Q: What is the target?

A: A quercetin dioxygenase-like cupin family protein from Bacteroidota. The sequence used here may cover just one domain.

Q: The binder is a nanobody, and both chains are numbered sequentially, without an antibody numbering scheme.

Target: MKQSKEFLLHKEIAVETVGNGVTRQIFGYNSQILLAKITFEKGSIGDVHQHPHVQTSYIESGKFEVMINNSKQILEKGDGFFVPGDTDHGVVCLEAGVIIDTFTPAREDFLK

Starting nanobody: EVQLVESGGGLVQAGGSLRLSCVASGITISDNTMAWYRQPPGNERDWVATIYKDDGFSADSVKGRFTVSRDNAKNTLYLQMNSLEPEDTATYYCWDLDNAIWGQGTLVTVSS

Folding the sequences together gives this model.
């Protein structure tokens, strides 16, 4: 069973390119939960997709249009969104920024 | 019935220009978030440019060389590609984020 360190310093965490204009850092996790920091350049897209994991997300910085199923909302620093399992969602980055994603159970596909 | 059809690809010398078109039928693309992606031979699709309302954004790798635009009267999305490099060789796809629809692609080959 994989588990992260208790303290996670951003300068020590690998930055992974997960799409053009999109990077990811994996912060704390065990089998039950995972937190990731996703950094977007302006105009980049988090492709519409779904996964069985429940996701809660927080906009640390920037501005995004978030689509969940057929609903859209512009979110900015201080806002959040919630994605139930098996629900289509995607984002468009309108101002460069950072989204903090938390998943339960852990996105084990991220831990390769 | 609902289609996005790309055209304008072909063989071009390095340093040259091409303009790709994506004509929509069965849907109206005005005010939709639209994007161009490309798939280099043997690689995954990769984001190139996004148009959100009237604002175009390009990936850093093509910024200053590629410009996305659209003509709502013709229901057509464009990608103007300048200063082409061999690394730009790929199949280019049009994507409608709002309707979750891909085009069939148009091949661009840039010779050195």
């Amino acid at each position: 069973m994989k588990q992260s360190k208790e303290f996670l310093l951003h300068k020590e965490i690998a930055v992974e390119t997960v799409g053009n204009g999109v990077t990811r850092q994996i912060f704390g996790y065990n089998s039950q939960i995972l937190l990731a920091k996703i950094t977007f350049e302006k105009g980049s897209i988090g492709d519409v997709h779904q996964h069985p994991h429940v996701q809660t997300s927080y906009i640390e910085s920037g501005k995004f249009e978030v689509m969940i199923n057929n609903s859209k909302q512009i979110l900015e620093k201080g806002d959040g969104f919630f994605v139930p399992g098996d629900t289509d969602h995607g984002v468009v980055c309108l101002e460069a920024g950072v989204i903090i994603d938390t998943f339960t159970p852990a996105r084990e596909d991220f831990l390769k | 019935e609902v289609q996005l059809v790309e055209s304008g690809g072909g063989l071009v010398q390095a340093g040259g220009s091409l303009r790709l078109s994506c004509v929509a039928s069965g849907i109206t693309i005005s005010d939709n978030t639209m994007a161009w992606y490309r798939q280099p031979p043997g690689n995954e699709r990769d984001w190139v440019a996004t148009i959100y309302k009237d604002d175009g954004f390009s990936a850093d790798s093509v910024k200053g060389r590629f410009t996305v635009s659209r003509d709502n009267a013709k229901n057509t999305l464009y990608l103007q590609m300048n200063s082409l490099e061999p690394e730009d060789t790929a199949t280019y796809y049009c994507w409608d984020l709002d309707n979750a629809i891909w085009g069939q692609g148009t091949l661009v080959t840039v010779s050195s």

Where do they meet?

A: On a surface of strands and loops around the target's N20, E41 to V48, E65, K72, V92 and L94. The nanobody uses its framework as well as its CDR loops, with W47 lying across the target's N20, G43 and S44. All structures and outcomes here are computed, and none has been checked by experiment.

Q: Is the Y52S+S58D candidate better, worse or the same for binding, compared with the starting design?

A: Worse, by prediction, with no reliable pose. The binder's Y52, in CDR2, touches the target's L94 and hydrogen-bonds to its E65, and serine is probably too short to do both. Position 58 only grazes the target's E41. The two changes cannot be judged separately.

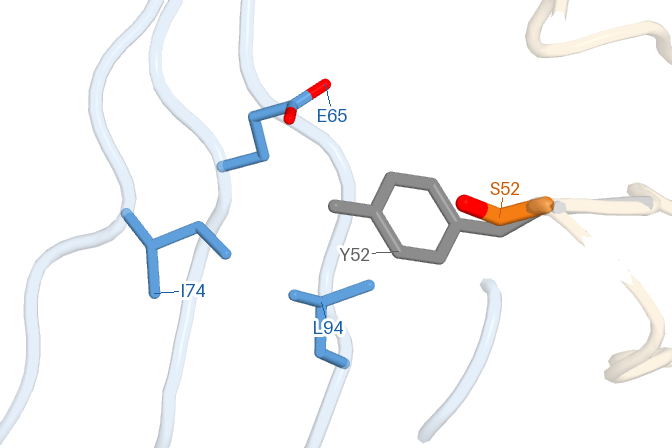
Y52S overlaid on the earlier pose near target E65, I74 and L94, with the old side chain gray, the new one orange and target residues blue. These views use one predicted model apiece and draw its polar contacts as dashes; a bond that most other predictions lack is treated as absent in the text.

Q: Rate D31N+F57D+L97W: helps, hurts or neutral?

A: It helps in the predictions and becomes the running best. In CDR3, L97 only brushes the target, whereas W97 spreads over target I45, E65, M67 and G90 to V92, a largely nonpolar patch suited to a broad ring. In CDR2, D57 keeps the phenylalanine's contacts with target K42 and G43 and adds a salt bridge to that lysine. Position 31 makes no lasting contact either way, and binder Y52 loses touch with target E65. W97 and D57 are plausible contributors, though neither is isolated.

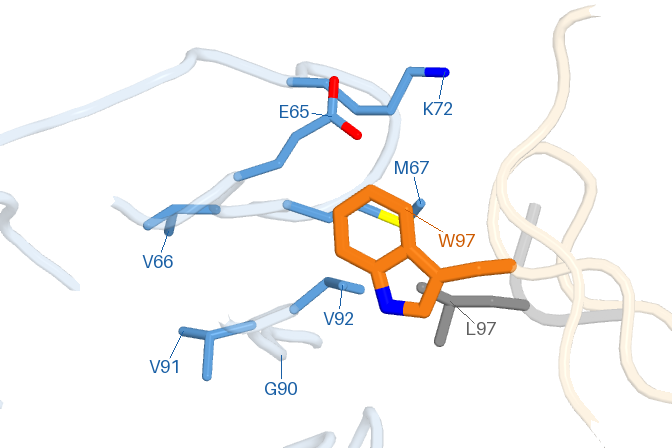
L97W beside target E65, M67, K72 and G90 to V92.

Q: Were the binder to carry N32D, how would it fare against the running best?

A: Likely better, so it is carried forward. Neither side chain at this CDR1 position holds a steady contact with the target, so the contacts do not explain the gain.

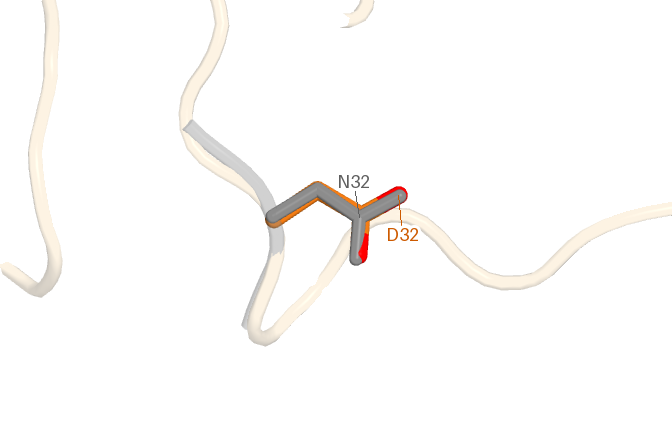
N32D, with no target residue close enough to draw.

Q: Does A35S+D57L give the target a stronger partner?

A: No, a far weaker one is predicted, with no dependable pose. Leucine cannot form the salt bridge that binder D57 makes with target K42, and serine puts a polar group where A35 grazes the nonpolar target I45. Either could be costly.

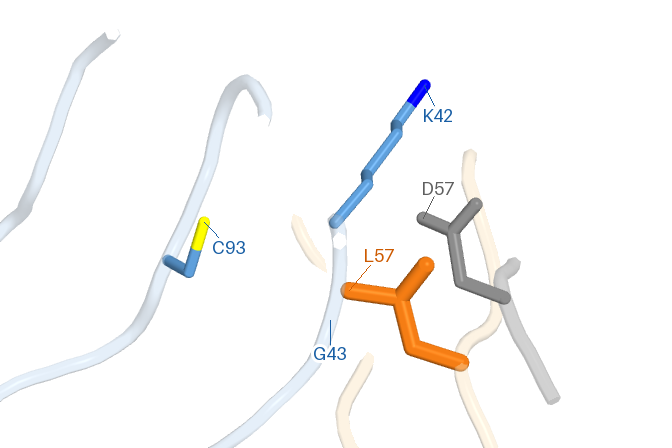
D57L near target K42, G43 and C93.

Q: Is S58E+A59M better, worse or the same?

A: Better in the model, and this is the new running best. In CDR2, A59 hardly reaches the target, while the longer M59 rests against target N20. The framework's D46 also gains contact with target G19. E58, like the serine, only skims target E41. Closer packing on the N20 loop is a reasonable explanation, although the changes come as a pair.

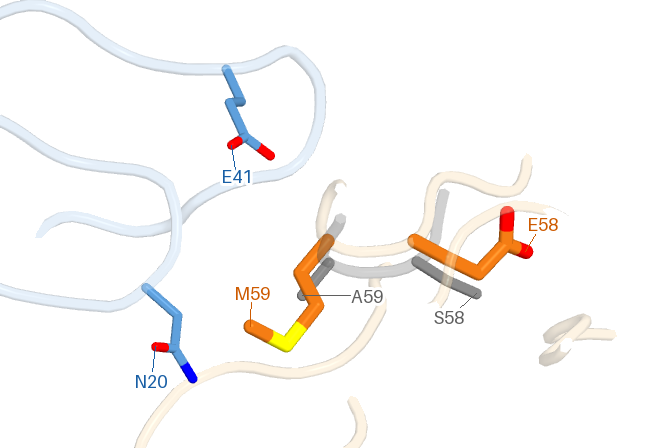
A59M and S58E beside target N20 and E41.

Q: Does E58H+W97I help, hurt or make no difference?

A: It is predicted to hurt badly, leaving no credible pose. In the running best, W97 covers target V48, M67 and G90 to V92 and hydrogen-bonds to target E65. Isoleucine is smaller and has no side-chain donor. That loss seems likelier to matter than the change at 58, which has little contact to lose.

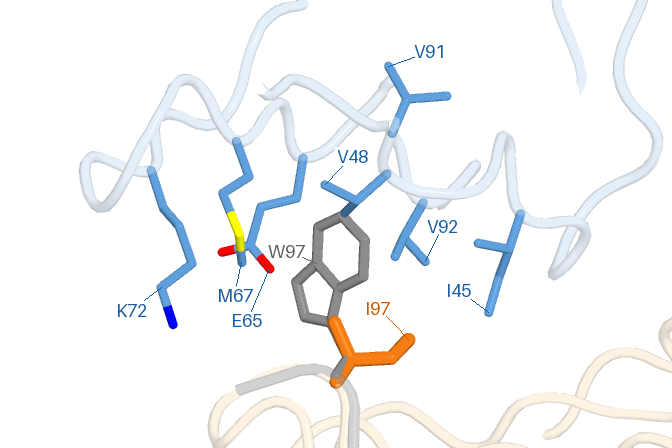
W97I overlaid on the earlier pose near target V48, E65, M67, V91 and V92.

Q: How would a binder with T33M fare?

A: Likely far worse than the running best, and no pose can be trusted. The binder's T33, in CDR1, sits against target V92. Methionine is nonpolar enough for that neighbor, so the trouble may be its length, in a space that fits a short side chain.

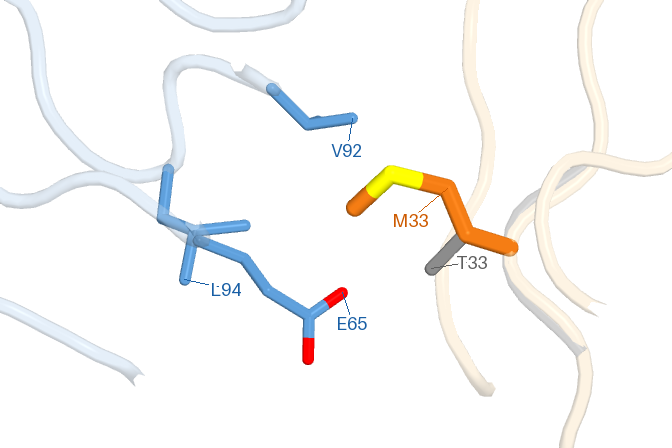
T33M overlaid on the earlier pose near target E65, V92 and L94.

Q: Does Y52V+D55G+E58Y make a stronger partner?

A: No, a much weaker one is expected. V52 only brushes target L94, where the tyrosine rests firmly. G55 gives up a salt bridge that binder D55 makes with target K42, and Y58 scarcely reaches that lysine. The nanobody shifts, gaining hydrogen bonds to target E65 and K72 but losing the one from its Y37 to target D47, along with the contact between its T33 and target V92. The new contacts apparently do not repay the losses.

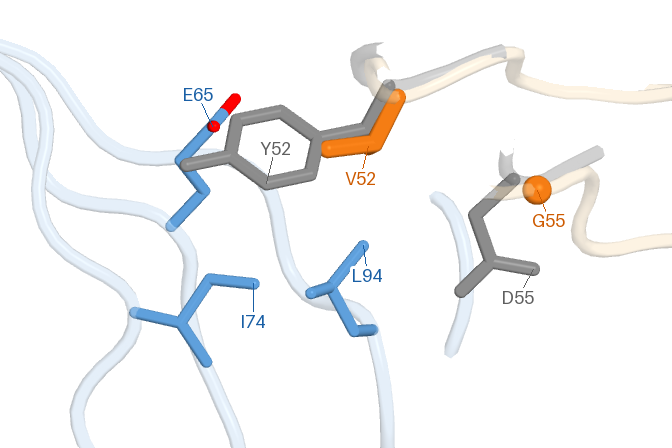
Y52V and D55G, with the old binder overlaid on the new pose, near target E65, I74 and L94.

Q: Is T50L+Y52G better, worse or the same?

A: Far worse, as computed, without a reliable pose. The binder's T50, in CDR2, lies against target G43 and hydrogen-bonds to its backbone. Leucine adds bulk and lacks the hydroxyl, while glycine at 52 leaves no side chain to meet target L94. Both may contribute.

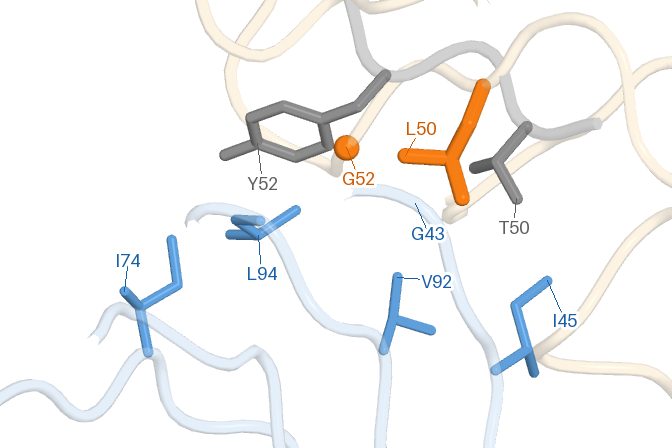
T50L and Y52G near target G43, I45, V92 and L94.

Q: Rate D57F+M59A: helps, hurts or neutral?

A: It hurts greatly in the predictions. Both positions return to their starting residues. F57 still touches target K42 and G43 but has no salt bridge, and A59 falls back to grazing target N20. Binder D46 loses its contact with target G19 and its hydrogen bond to the N20 backbone, and binder Y37 leaves target I45. This supports keeping D57 and M59 without showing which matters more.

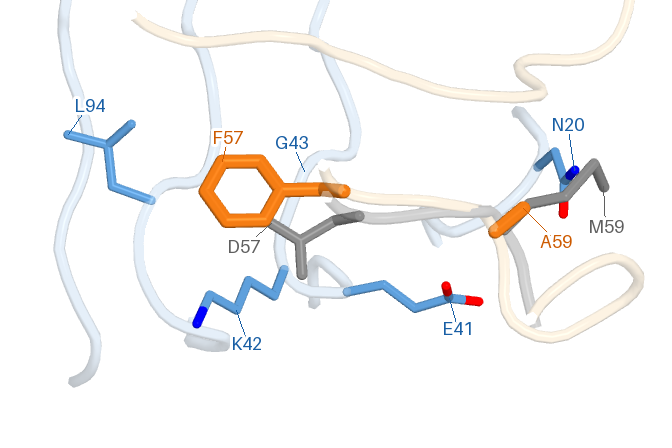
D57F and M59A near target N20, E41, K42 and G43.

Q: Were the binder to carry T33K+T50W+Y52D, how would it do?

A: Likely much worse, with no convincing pose. Long side chains replace the compact threonines facing target V92 and G43, which probably crowds the interface. The changes at 33 and 52 also put charges beside the nonpolar target V92 and L94. No single change can take the blame.

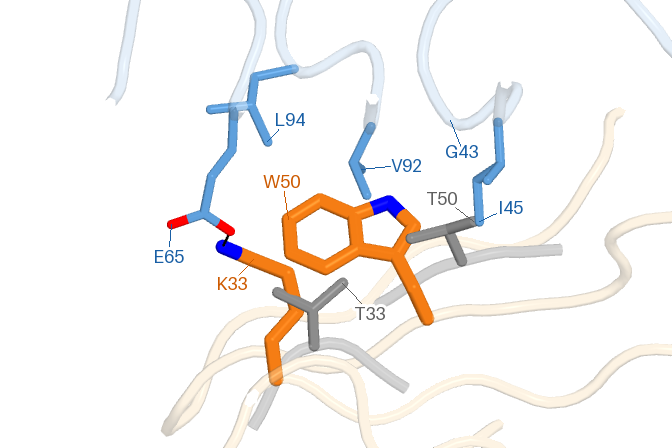
T50W and T33K near target G43, I45, E65, V92 and L94.

Q: Does D98T give the target a stronger partner?

A: No, the model gives a far weaker one and no settled pose. The binder's D98, in CDR3, forms a salt bridge with target K72 while sitting near the like-charged target E65. Threonine removes both the attraction and the repulsion, and the result suggests that the attraction counts for more.

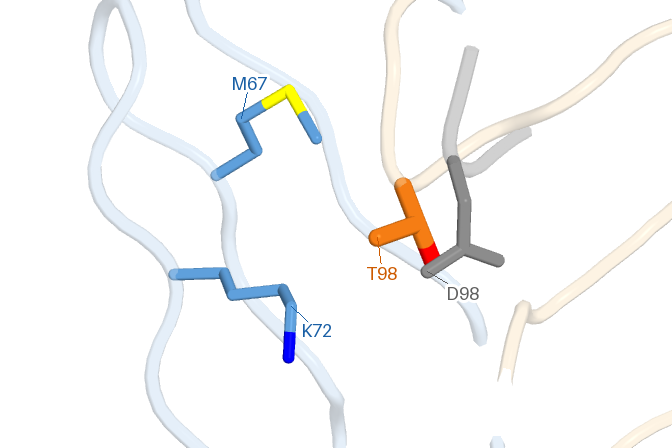
D98T beside target M67 and K72.

Q: Is Y52I+M59Q better, worse or the same?

A: Much worse, by prediction. I52 still meets target L94 and Q59 still meets target N20, so the direct contacts explain little. The losses lie elsewhere: binder D46 lets go of target G19 and the N20 backbone, and binder W97 loses target V48. These side chains may seat the nanobody less well despite touching the same partners.

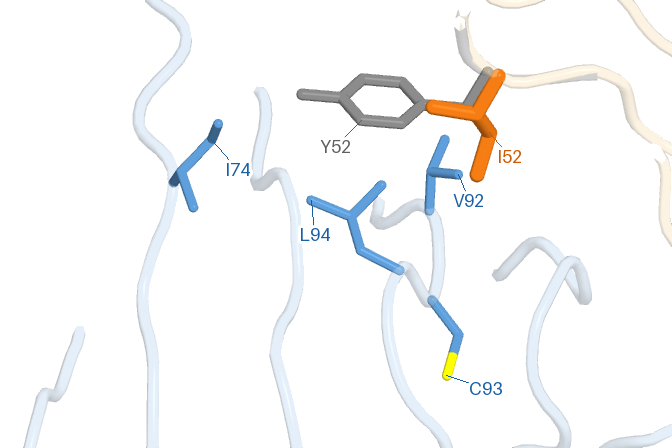
Y52I near target I74, V92, C93 and L94.

Q: Does W97V help, hurt or make no difference?

A: It is computed to hurt severely, and no reliable pose remains. This change isolates position 97. Valine is nonpolar but can neither span the target patch from V48 to M67 and V92 nor hydrogen-bond to target E65, which suggests that hydrophobic character alone is not enough.

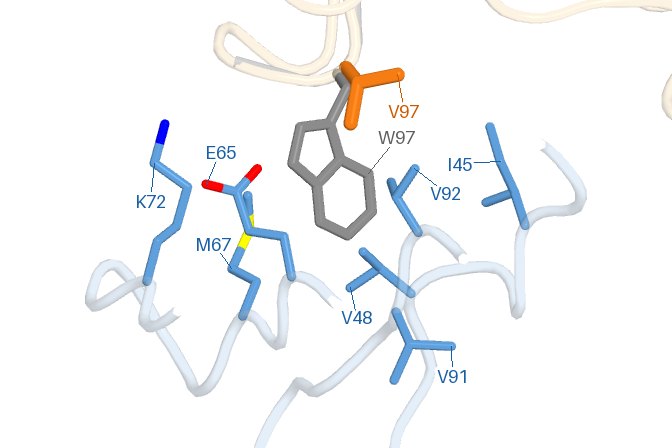
W97V overlaid on the earlier pose near target V48, E65, M67, V91 and V92.

Q: How would a binder with D55M+W97K fare?

A: Likely far worse, with its pose uncertain. Methionine removes binder D55's salt bridge to target K42. Lysine at 97 could in principle pair with target E65, but it replaces a broad ring with a thin, charged chain over mostly nonpolar ground, close to the target's own positive K72. Either change could account for the drop.

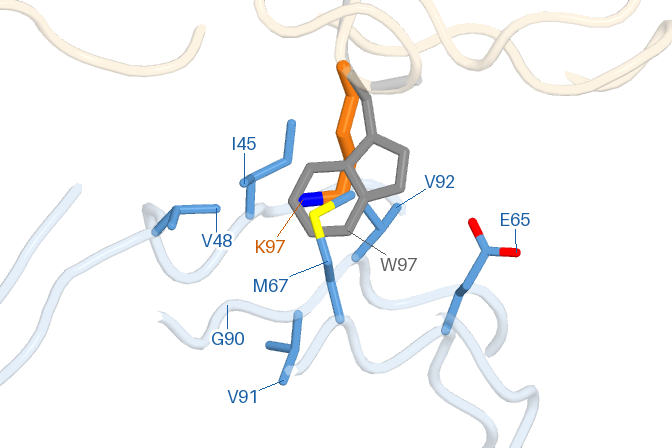
W97K overlaid on the earlier pose near target V48, E65, M67 and G90 to V92.

Q: Does Y52F+M59P+W97Y make a stronger partner?

A: No, a far weaker one is predicted, with no trustworthy pose. F52 keeps a ring for target L94 but drops the hydroxyl. P59 lacks methionine's reach toward target N20 and constrains the backbone. Y97 has a smaller ring than tryptophan, with its donor placed differently. The aromatic swaps look mild, but in the company of proline their own effects cannot be read.

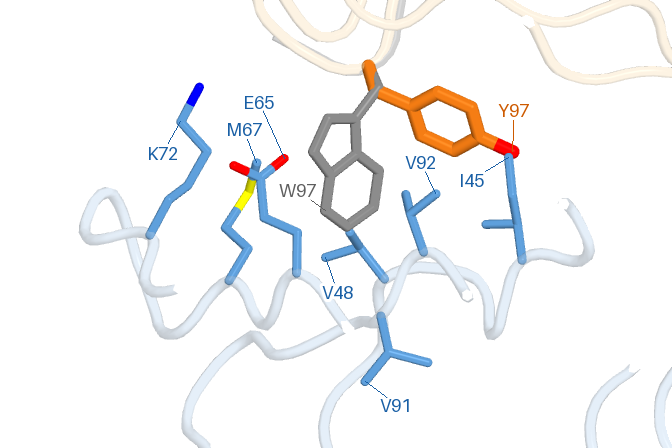
W97Y overlaid on the earlier pose near target V48, E65, M67, V91 and V92.

Q: Is Y52W+D55F better, worse or the same?

A: Far worse in the model. W52 keeps target L94 and adds target I74, but F55 trades the salt bridge to target K42 for no steady contact. The nanobody shifts, picking up hydrogen bonds to target G43, E65 and K72 while its Y37 loses target D47 and its D46 loses target G19 and the N20 backbone. The other candidate that alters both 52 and 55 moves similarly, so this pair may help set the orientation.

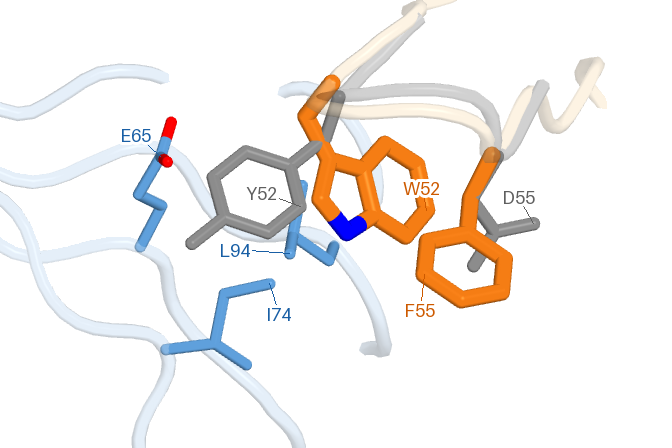
Y52W and D55F, with the old binder overlaid on the new pose, near target E65, I74 and L94.

Q: Rate M59R: helps, hurts or neutral?

A: It hurts greatly, by prediction. R59 keeps the contact with target N20 and even adds a hydrogen bond to it. However, binder W47 loses its backbone hydrogen bond to that same residue, and binder D46 loses target G19. Arginine seems to gain its bond at the framework's expense. The candidates with A59 or Q59 also lack the G19 contact, which suggests that methionine helps seat this loop.

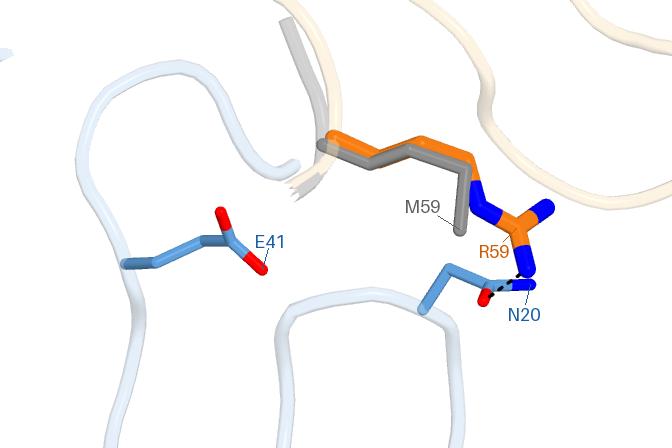
M59R beside target N20 and E41.

Q: Which design is best overall?

A: The one carrying D31N+N32D+F57D+S58E+A59M+L97W. It is predicted to bind far better than the start, and its interface is modelled with confidence.

Final nanobody: EVQLVESGGGLVQAGGSLRLSCVASGITISNDTMAWYRQPPGNERDWVATIYKDDGDEMDSVKGRFTVSRDNAKNTLYLQMNSLEPEDTATYYCWDWDNAIWGQGTLVTVSS

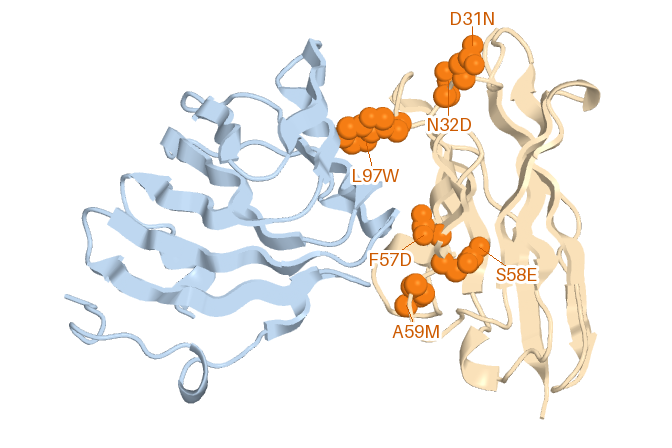
The whole final complex, with the target pale blue, the binder pale orange and the side chains that differ from the start as orange spheres.

Q: What does this target want from a binder?

A: The predictions favor tryptophan at binder position 97, covering the target's M67 and V92 patch and bonding to its E65. They favor acidic side chains facing the target's lysines: D55 and D57 for K42, and D98 for K72. At the target's N20 loop they favor methionine at 59, alongside the framework's D46 and W47. Those two and binder Y37 make close contacts but are never varied.

Compact threonines appear to suit binder positions 33 and 50, against target V92 and G43, and tyrosine suits 52, against target L94, though 50 and 52 are only changed along with other positions. Aspartate at 32 is favored for reasons the contacts do not show.

The predictions argue against smaller side chains at 97, long ones at 33 or 50, removing the lysine-facing charges, and gaining a new contact at the cost of the framework's hold on the target.